# Mutating a minibinder against a Micromonospora DUF6287 protein

Target, a DUF6287 domain-containing protein from unclassified Micromonospora (possibly a single domain of it): MSVRRTWTLLVSLLLVGGCAWGCGPVGPSPHLTQEELAGTWVNDQGATLEVNSDGTFTAAALRACATKDEPLDFEPDSGQGTWELEAPEALSPYQTVNLRFGPPENFAWDDWLADDDEMFFFIGDPDSNERCTFRRK

Starting design, a 69-residue minibinder: GPPRKFRADLVIKRDKDGNEVARYYILPSGERIPPEIVENAKSVTPLKNMERVFKGYTYDMHRYLVELP

Co-folded model of the target and the binder:
């Protein structure tokens, strides 16, 4: 019964958002920039993600978020590569972060989400709100 | 102006026998959205399909790029 409240709020946001920027000159929309994403991100399970302003990253101990019910089967536990911050999307308070590991992994992990406070990916089934959450060190 | 596009996943949940037991849309953030938002979209473009197996269920996931009307 109470599960319905979240989609009601999303519908309300759709109804309000159609006129927000139609009235004149505006400053930049609130969103993360590459510079704002850069830094060291840690979780309370021991994982780290160092995001560098030059577009590279280093990750360590990412399997610390894995559980026996949702193992990280294909995702690297650690490594380095390049990242890209995607533009904001409708309906989402988060932007997507693409991590490309390797070589040698050559693994694209494009399901990370970020805002100013947190960066995360989902663990578990799609029905759950289980996250591996990283915060700025 | 404000963003007019977003990604959404159609999730088709199946039991161990292959029977569909649920069907819904989620944002990449995990929040469910009413199917009417996708049904009334200006455009819906397929991006990729994914499959997850978890606790005996199979989740067939179809990611779309959705453009608001």
């Amino acid at each position: 019964m109470s599960v319905r409240r979240t989609w009601t709020l999303l519908v309300s946001l759709l109804l309000v958002g159609g006129c927000a920027w139609g009235c004149g000159p505006v400053g930049p929309s609130p969103h993360l920039t590459q510079e704002e994403l850069a830094g060291t991100w840690v979780n309370d399970q021991g994982a780290t993600l160092e995001v560098n302003s030059d577009g590279t990253f280093t990750a360590a101990a990412l399997r610390a978020c894995a559980t026996k019910d949702e193992p990280l089967d294909f995702e690297p536990d650690s490594g380095q590569g390049t990242w890209e911050l995607e533009a904001p999307e409708a309906l989402s308070p988060y932007q997507t972060v693409n991590l490309r590991f390797g070589p040698p992994e050559n693994f694209a992990w494009d399901d990370w989400l970020a805002d100013d406070d947190e960066m995360f990916f989902f663990i578990g089934d799609p029905d759950s709100n289980e996250r591996c959450t990283f915060r700025r060190k | 102006g404000p963003p007019r596009k977003f990604r959404a996943d159609l999730v088709i949940k199946r039991d161990k026998d292959g029977n569909e037991v649920a069907r819904y849309y989620i944002l990449p953030s995990g929040e469910r959205i009413p199917p009417e938002i996708v049904e009334n979209a200006k455009s819906v473009t397929p991006l990729k399909n994914m499959e997850r197996v978890f606790k005996g269920y199979t989740y067939d996931m179809h990611r779309y790029l959705v453009e608001l009307p």

The site consisted mostly of target loops and was rich in acidic residues. One side ran from E86 to T96 and included A90, L91 and Y94. The other held D69, E70, D110, D111 and the stretch from G124 to D127.

All structures and outcomes here came from computational predictions of the interface, not from measurement.

## Round 1: S29F

S29F produced a predicted loss in binding. The binder's S29 sat in a loop against target Y94. With phenylalanine there, the complex could not be modelled reliably, perhaps because the ring needed more room than the loop offered.

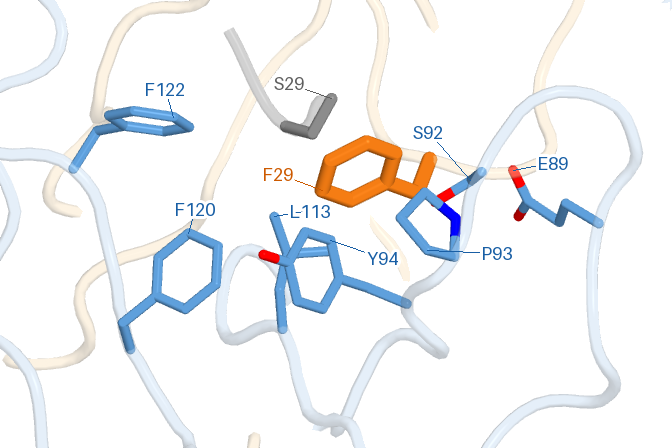
S29F laid onto the earlier pose near target S92, P93 and Y94, with the old side chain gray, the new one orange and the target's residues blue. Throughout, dashed lines are the polar contacts of just the one model drawn; the text goes by what most predictions agree on, which may be fewer bonds.

## Round 2: P28F

Computed binding went down with P28F. The binder's loop proline had only grazed target L113 and F122, and the mutant's placement was uncertain. Proline restricts the backbone, so it may have mattered more for loop shape than for contact. The starting design stayed in place.

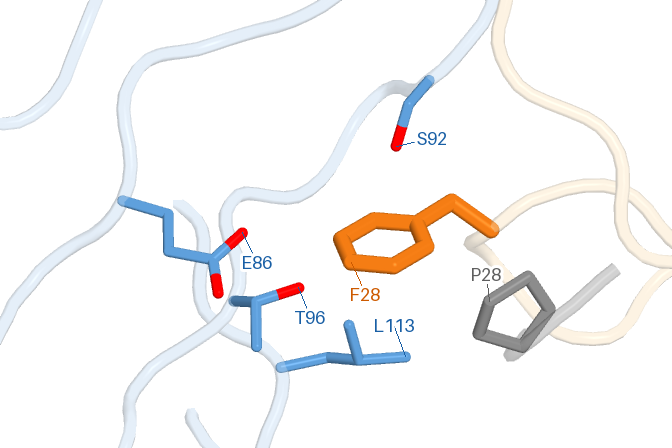
P28F with target E86, S92, T96 and L113.

## Round 3: F6S

Predicted affinity increased with F6S. In the binder's first strand, F6 had rested against target A90 and L91. Serine still touched L91 and added hydrogen bonds to E89 and the backbone of A90 and L91. A small hydroxyl side chain seemed to suit this loop's exposed backbone better than a ring did.

The pose also shifted, bringing binder L68 against target L91 and binder R63 into a salt bridge with target D110, while binder R7 lost its salt bridge to target E89. F6S was carried forward.

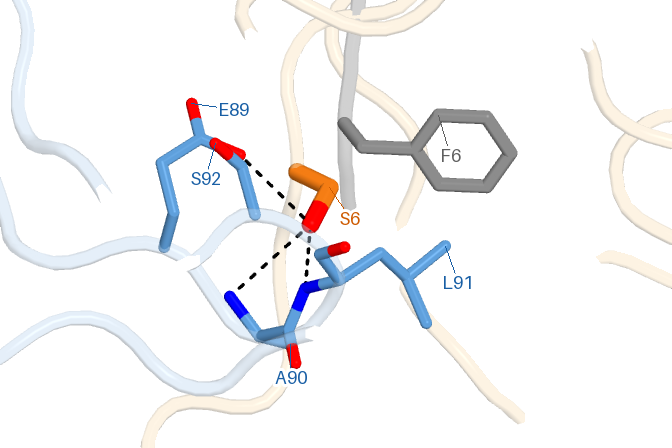
F6S beside target E89, A90, L91 and S92.

## Round 4: S29F

On the F6S background, S29F gave a large predicted loss. The binder's serine had been nestled against target P93 and Y94, and the bulkier replacement left no dependable binding arrangement.

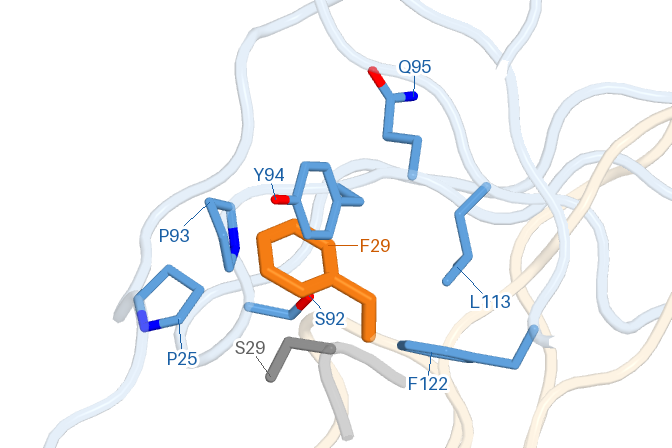
S29F overlaid on the earlier pose, near target S92, P93, Y94 and Q95.

## Round 5: F54Y

F54Y was predicted to boost binding. In the binder's third strand, F54 had lain against target E70, G124 and D125. Tyrosine stayed against G124 and D125, traded E70 for P126, and formed a hydrogen bond to the G124 backbone. Its hydroxyl probably offered a polar partner while preserving the ring's fit. This became the best design so far.

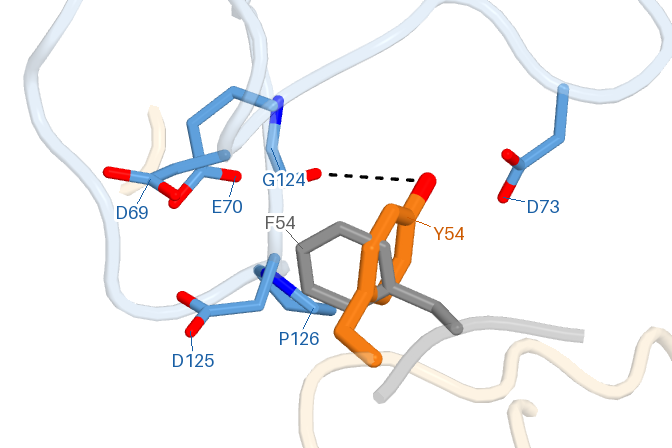
F54Y with target E70, G124, D125 and P126.

## Round 6: I37W

Predicted affinity decreased sharply with I37W. The binder's I37, in its helix, had only brushed target L91, and the mutant could not be placed with confidence. That faint contact did not explain so large an effect, though tryptophan may have disturbed the binder's own packing.

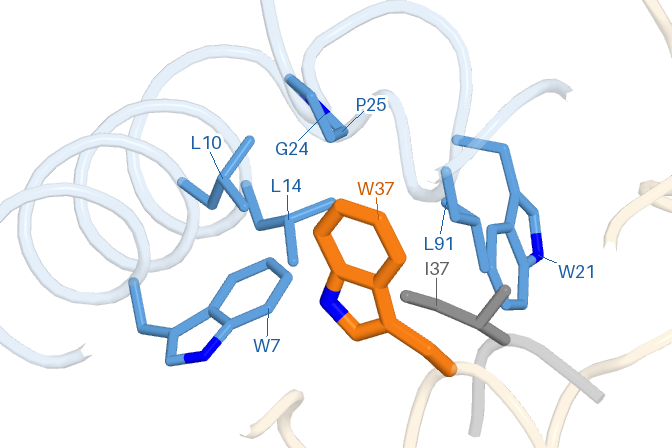
I37W with target W21, P25 and L91.

## Round 7: S6Y

S6Y sent computed binding far down. The binder's S6 had been hydrogen bonding to target E89 and the backbone of A90 and L91, whereas tyrosine yielded no trustworthy complex. Both aromatic residues had now fared worse than serine here, suggesting that a hydroxyl helped only on a short side chain.

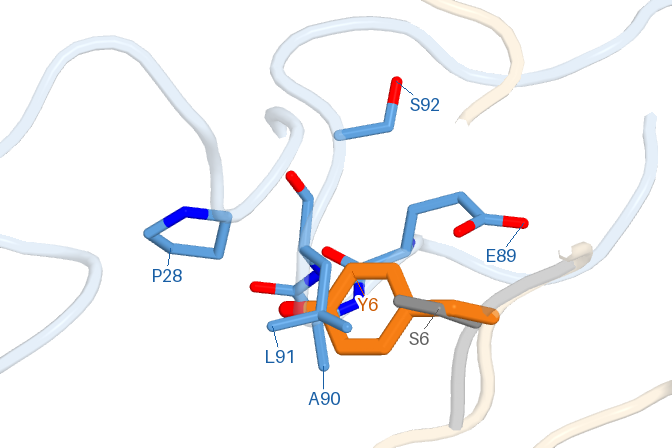
S6Y superimposed on the earlier pose, beside target E89, A90 and L91.

## Round 8: K5R

K5R left predicted affinity essentially unchanged. In the binder's first strand, either residue made the same backbone-to-backbone hydrogen bond with target A90, a contact that did not involve the side chain. The best design so far kept K5.

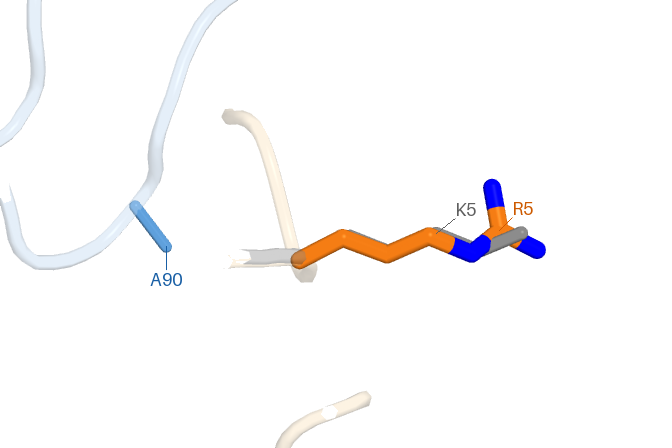
K5R next to target A90.

## Round 9: S29F

With F6S and F54Y in place, S29F was predicted to diminish binding greatly. Binder S29 had still been touching target Y94, and how the phenylalanine mutant would sit remained unresolved.

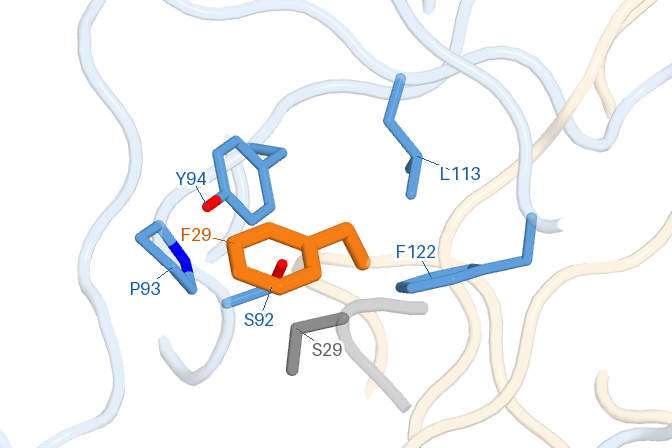
S29F placed on the earlier pose, near target S92, P93 and Y94.

## Round 10: R32E

R32E caused a steep predicted loss. From a binder loop, R32 had formed a salt bridge with target D127, and the mutant had no well-defined pose. Reversing the charge likely turned attraction into repulsion at this acidic patch.

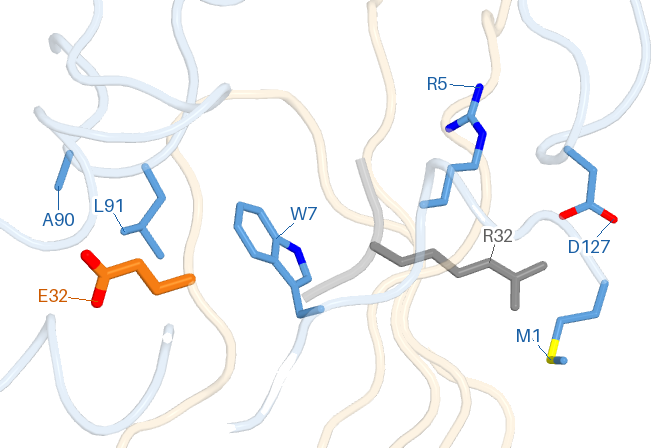
R32E laid onto the earlier pose, with target A90, L91 and D127.

## Round 11: R7K

Computed binding went up with R7K. In the binder's first strand, lysine preserved arginine's salt bridge to target E86 and its backbone hydrogen bond to E89. It gave up a hydrogen bond to the target's D110 backbone, but settled against E89 and hydrogen bonded to T96, which arginine had only touched.

The pose shifted, bringing binder I26 onto target P126 and binder L27 onto target S92, while binder S6 lost its hydrogen bond to target E89. The smaller charged group may have allowed a better overall fit. R7K was kept.

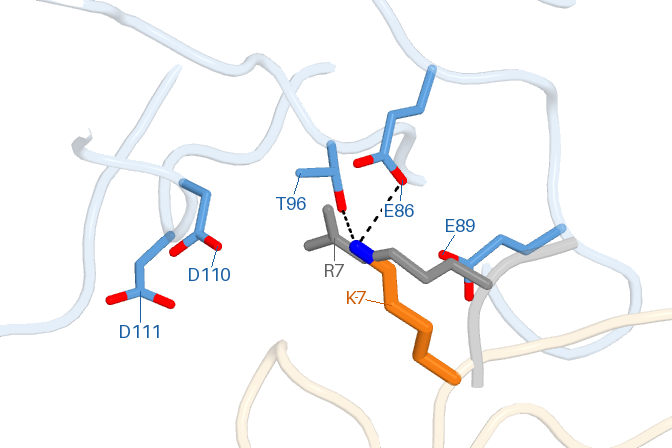
R7K among target E86, E89, T96 and D110.

## Round 12: S29F

Added to the design carrying R7K, S29F decreased predicted affinity severely. The binder's serine had remained against target Y94 after the shift, and phenylalanine once more gave no credible complex.

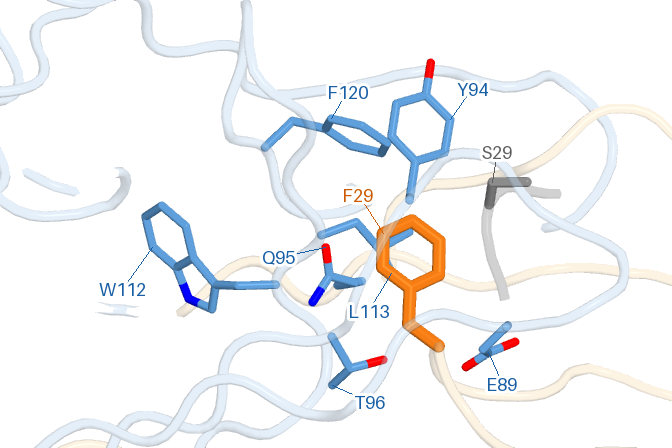
S29F overlaid on the earlier pose, near target Y94, Q95 and L113.

## Round 13: P28L

A large predicted loss followed P28L. The binder's proline had made only slight contact with target L113, and the leucine mutant's position was unclear. As with phenylalanine, losing proline's backbone constraint was a plausible cause.

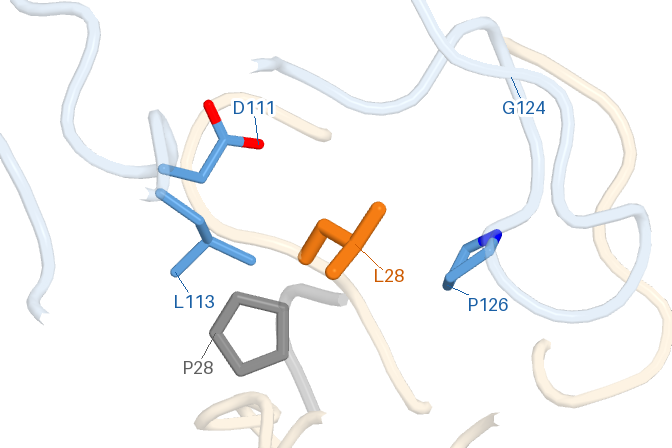
P28L with target D111, L113, G124 and P126.

## Round 14: I26R

I26R brought a predicted gain. In the binder's second strand, I26 had leaned on target P126, whereas arginine hydrogen bonded to that residue's backbone. Its positive charge probably also suited the flanking target D125 and D127, although no salt bridge to them appeared in this model. Elsewhere, binder K48 gained a salt bridge to target D111. I26R joined the best design so far.

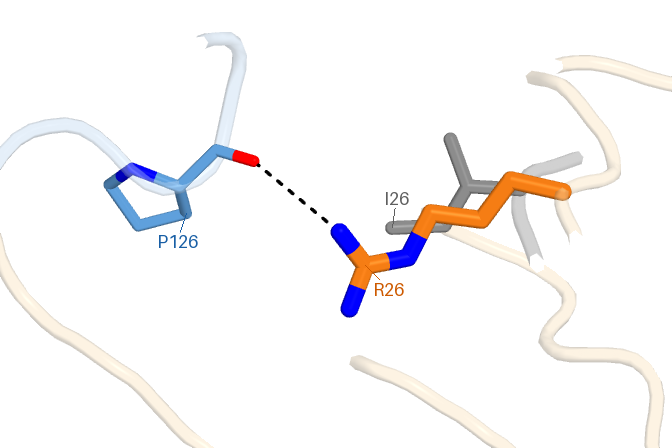
I26R beside target P126.

## Round 15: S29F

In the design carrying I26R, S29F drove computed binding down heavily. Serine's contact with target Y94 gave way to an unreliable model. The loss had recurred on every background tested, pointing to a local limit on size.

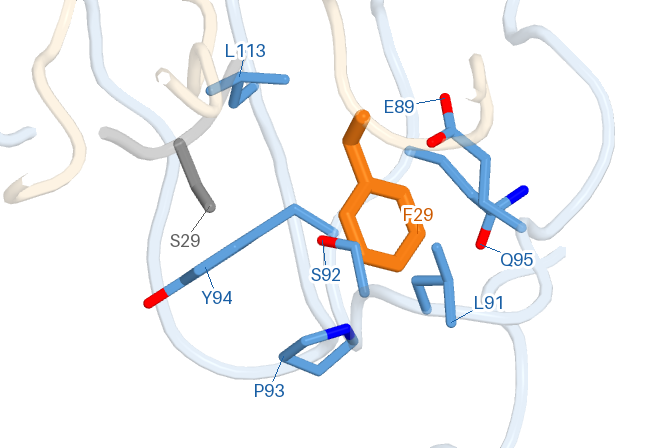
S29F superimposed on the earlier pose, near target S92, P93 and Y94.

## Round 16: P28L

On the I26R background, P28L was predicted to diminish binding markedly. The binder's proline had been skimming target L113 and F122, and leucine gave no settled placement. Those light contacts seemed too minor to account for the loss.

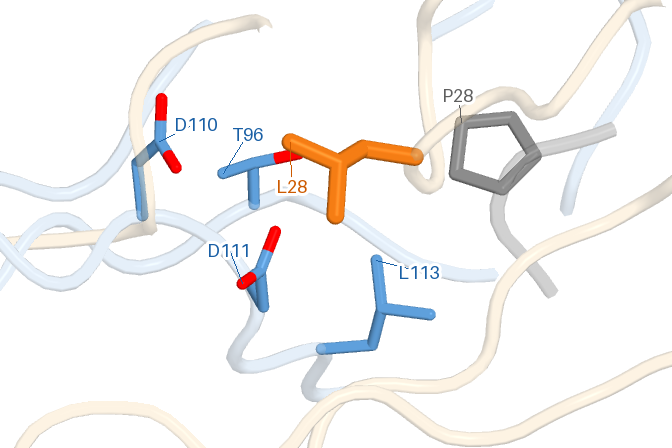
P28L laid onto the earlier pose, with target T96, D110, D111 and L113.

## Round 17: Y59N

Predicted affinity increased with Y59N. In the binder's fourth strand, Y59 had hydrogen bonded to target D125 and D127 and rested against P126 and D127. Asparagine retained only the hydrogen bond to D125.

However, binder K13 and R26 each gained a salt bridge to target D125, and R26 swapped its hydrogen bond to the P126 backbone for close packing. Removing the ring may have let these charges approach, outweighing the lost salt bridges from binder K48 to target D111 and binder R52 to target E70. Y59N was retained.

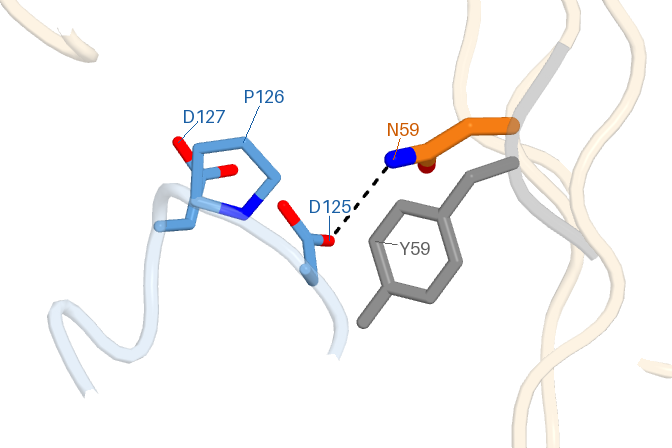
Y59N with target D125, P126 and D127.

## The final design

The overall best design combined F6S, R7K, I26R, F54Y and Y59N. Its interface was modelled with confidence, and its predicted binding was far stronger than the starting design's.

Final sequence: GPPRKSKADLVIKRDKDGNEVARYYRLPSGERIPPEIVENAKSVTPLKNMERVYKGYTNDMHRYLVELP

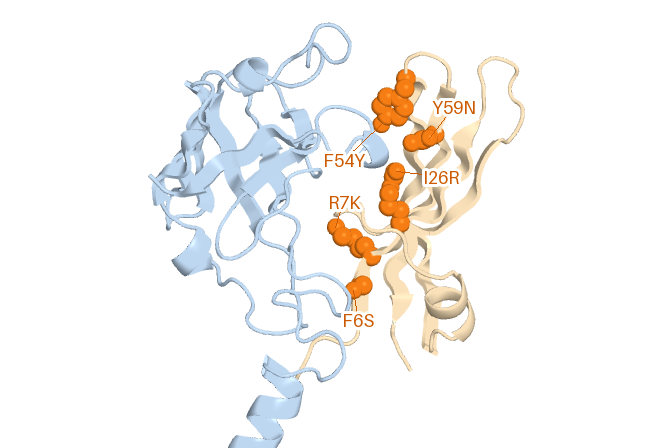
The whole final complex, with the target pale blue, the binder pale orange and the side chains that differ from the start as orange spheres.

## What this target wants from a binder

Along the target's E86 to T96 stretch, the predictions favored a closely fitting first strand. Binder position 5 bonded to target A90 through its backbone and accepted lysine or arginine. Position 6 did best with a small serine reaching the backbone of target A90 and L91, and position 7 with lysine engaging target E86 and T96. Binder L27 and L68, neither of them mutated, covered target L91.

Around target D125 and D127, the predictions favored positive charge, supplied by binder K13, R26 and R32, with a compact polar asparagine at position 59. Tyrosine was preferred to phenylalanine at position 54, against target G124 and D125. The untested binder K48 and R52 added salt bridges to target D110 and D111.

The predictions also favored keeping the binder's P28, S29 and I37. They weighed against aromatic rings at positions 6 and 29, replacing P28 with leucine or phenylalanine, tryptophan at position 37, and negative charge at position 32 opposite target D127.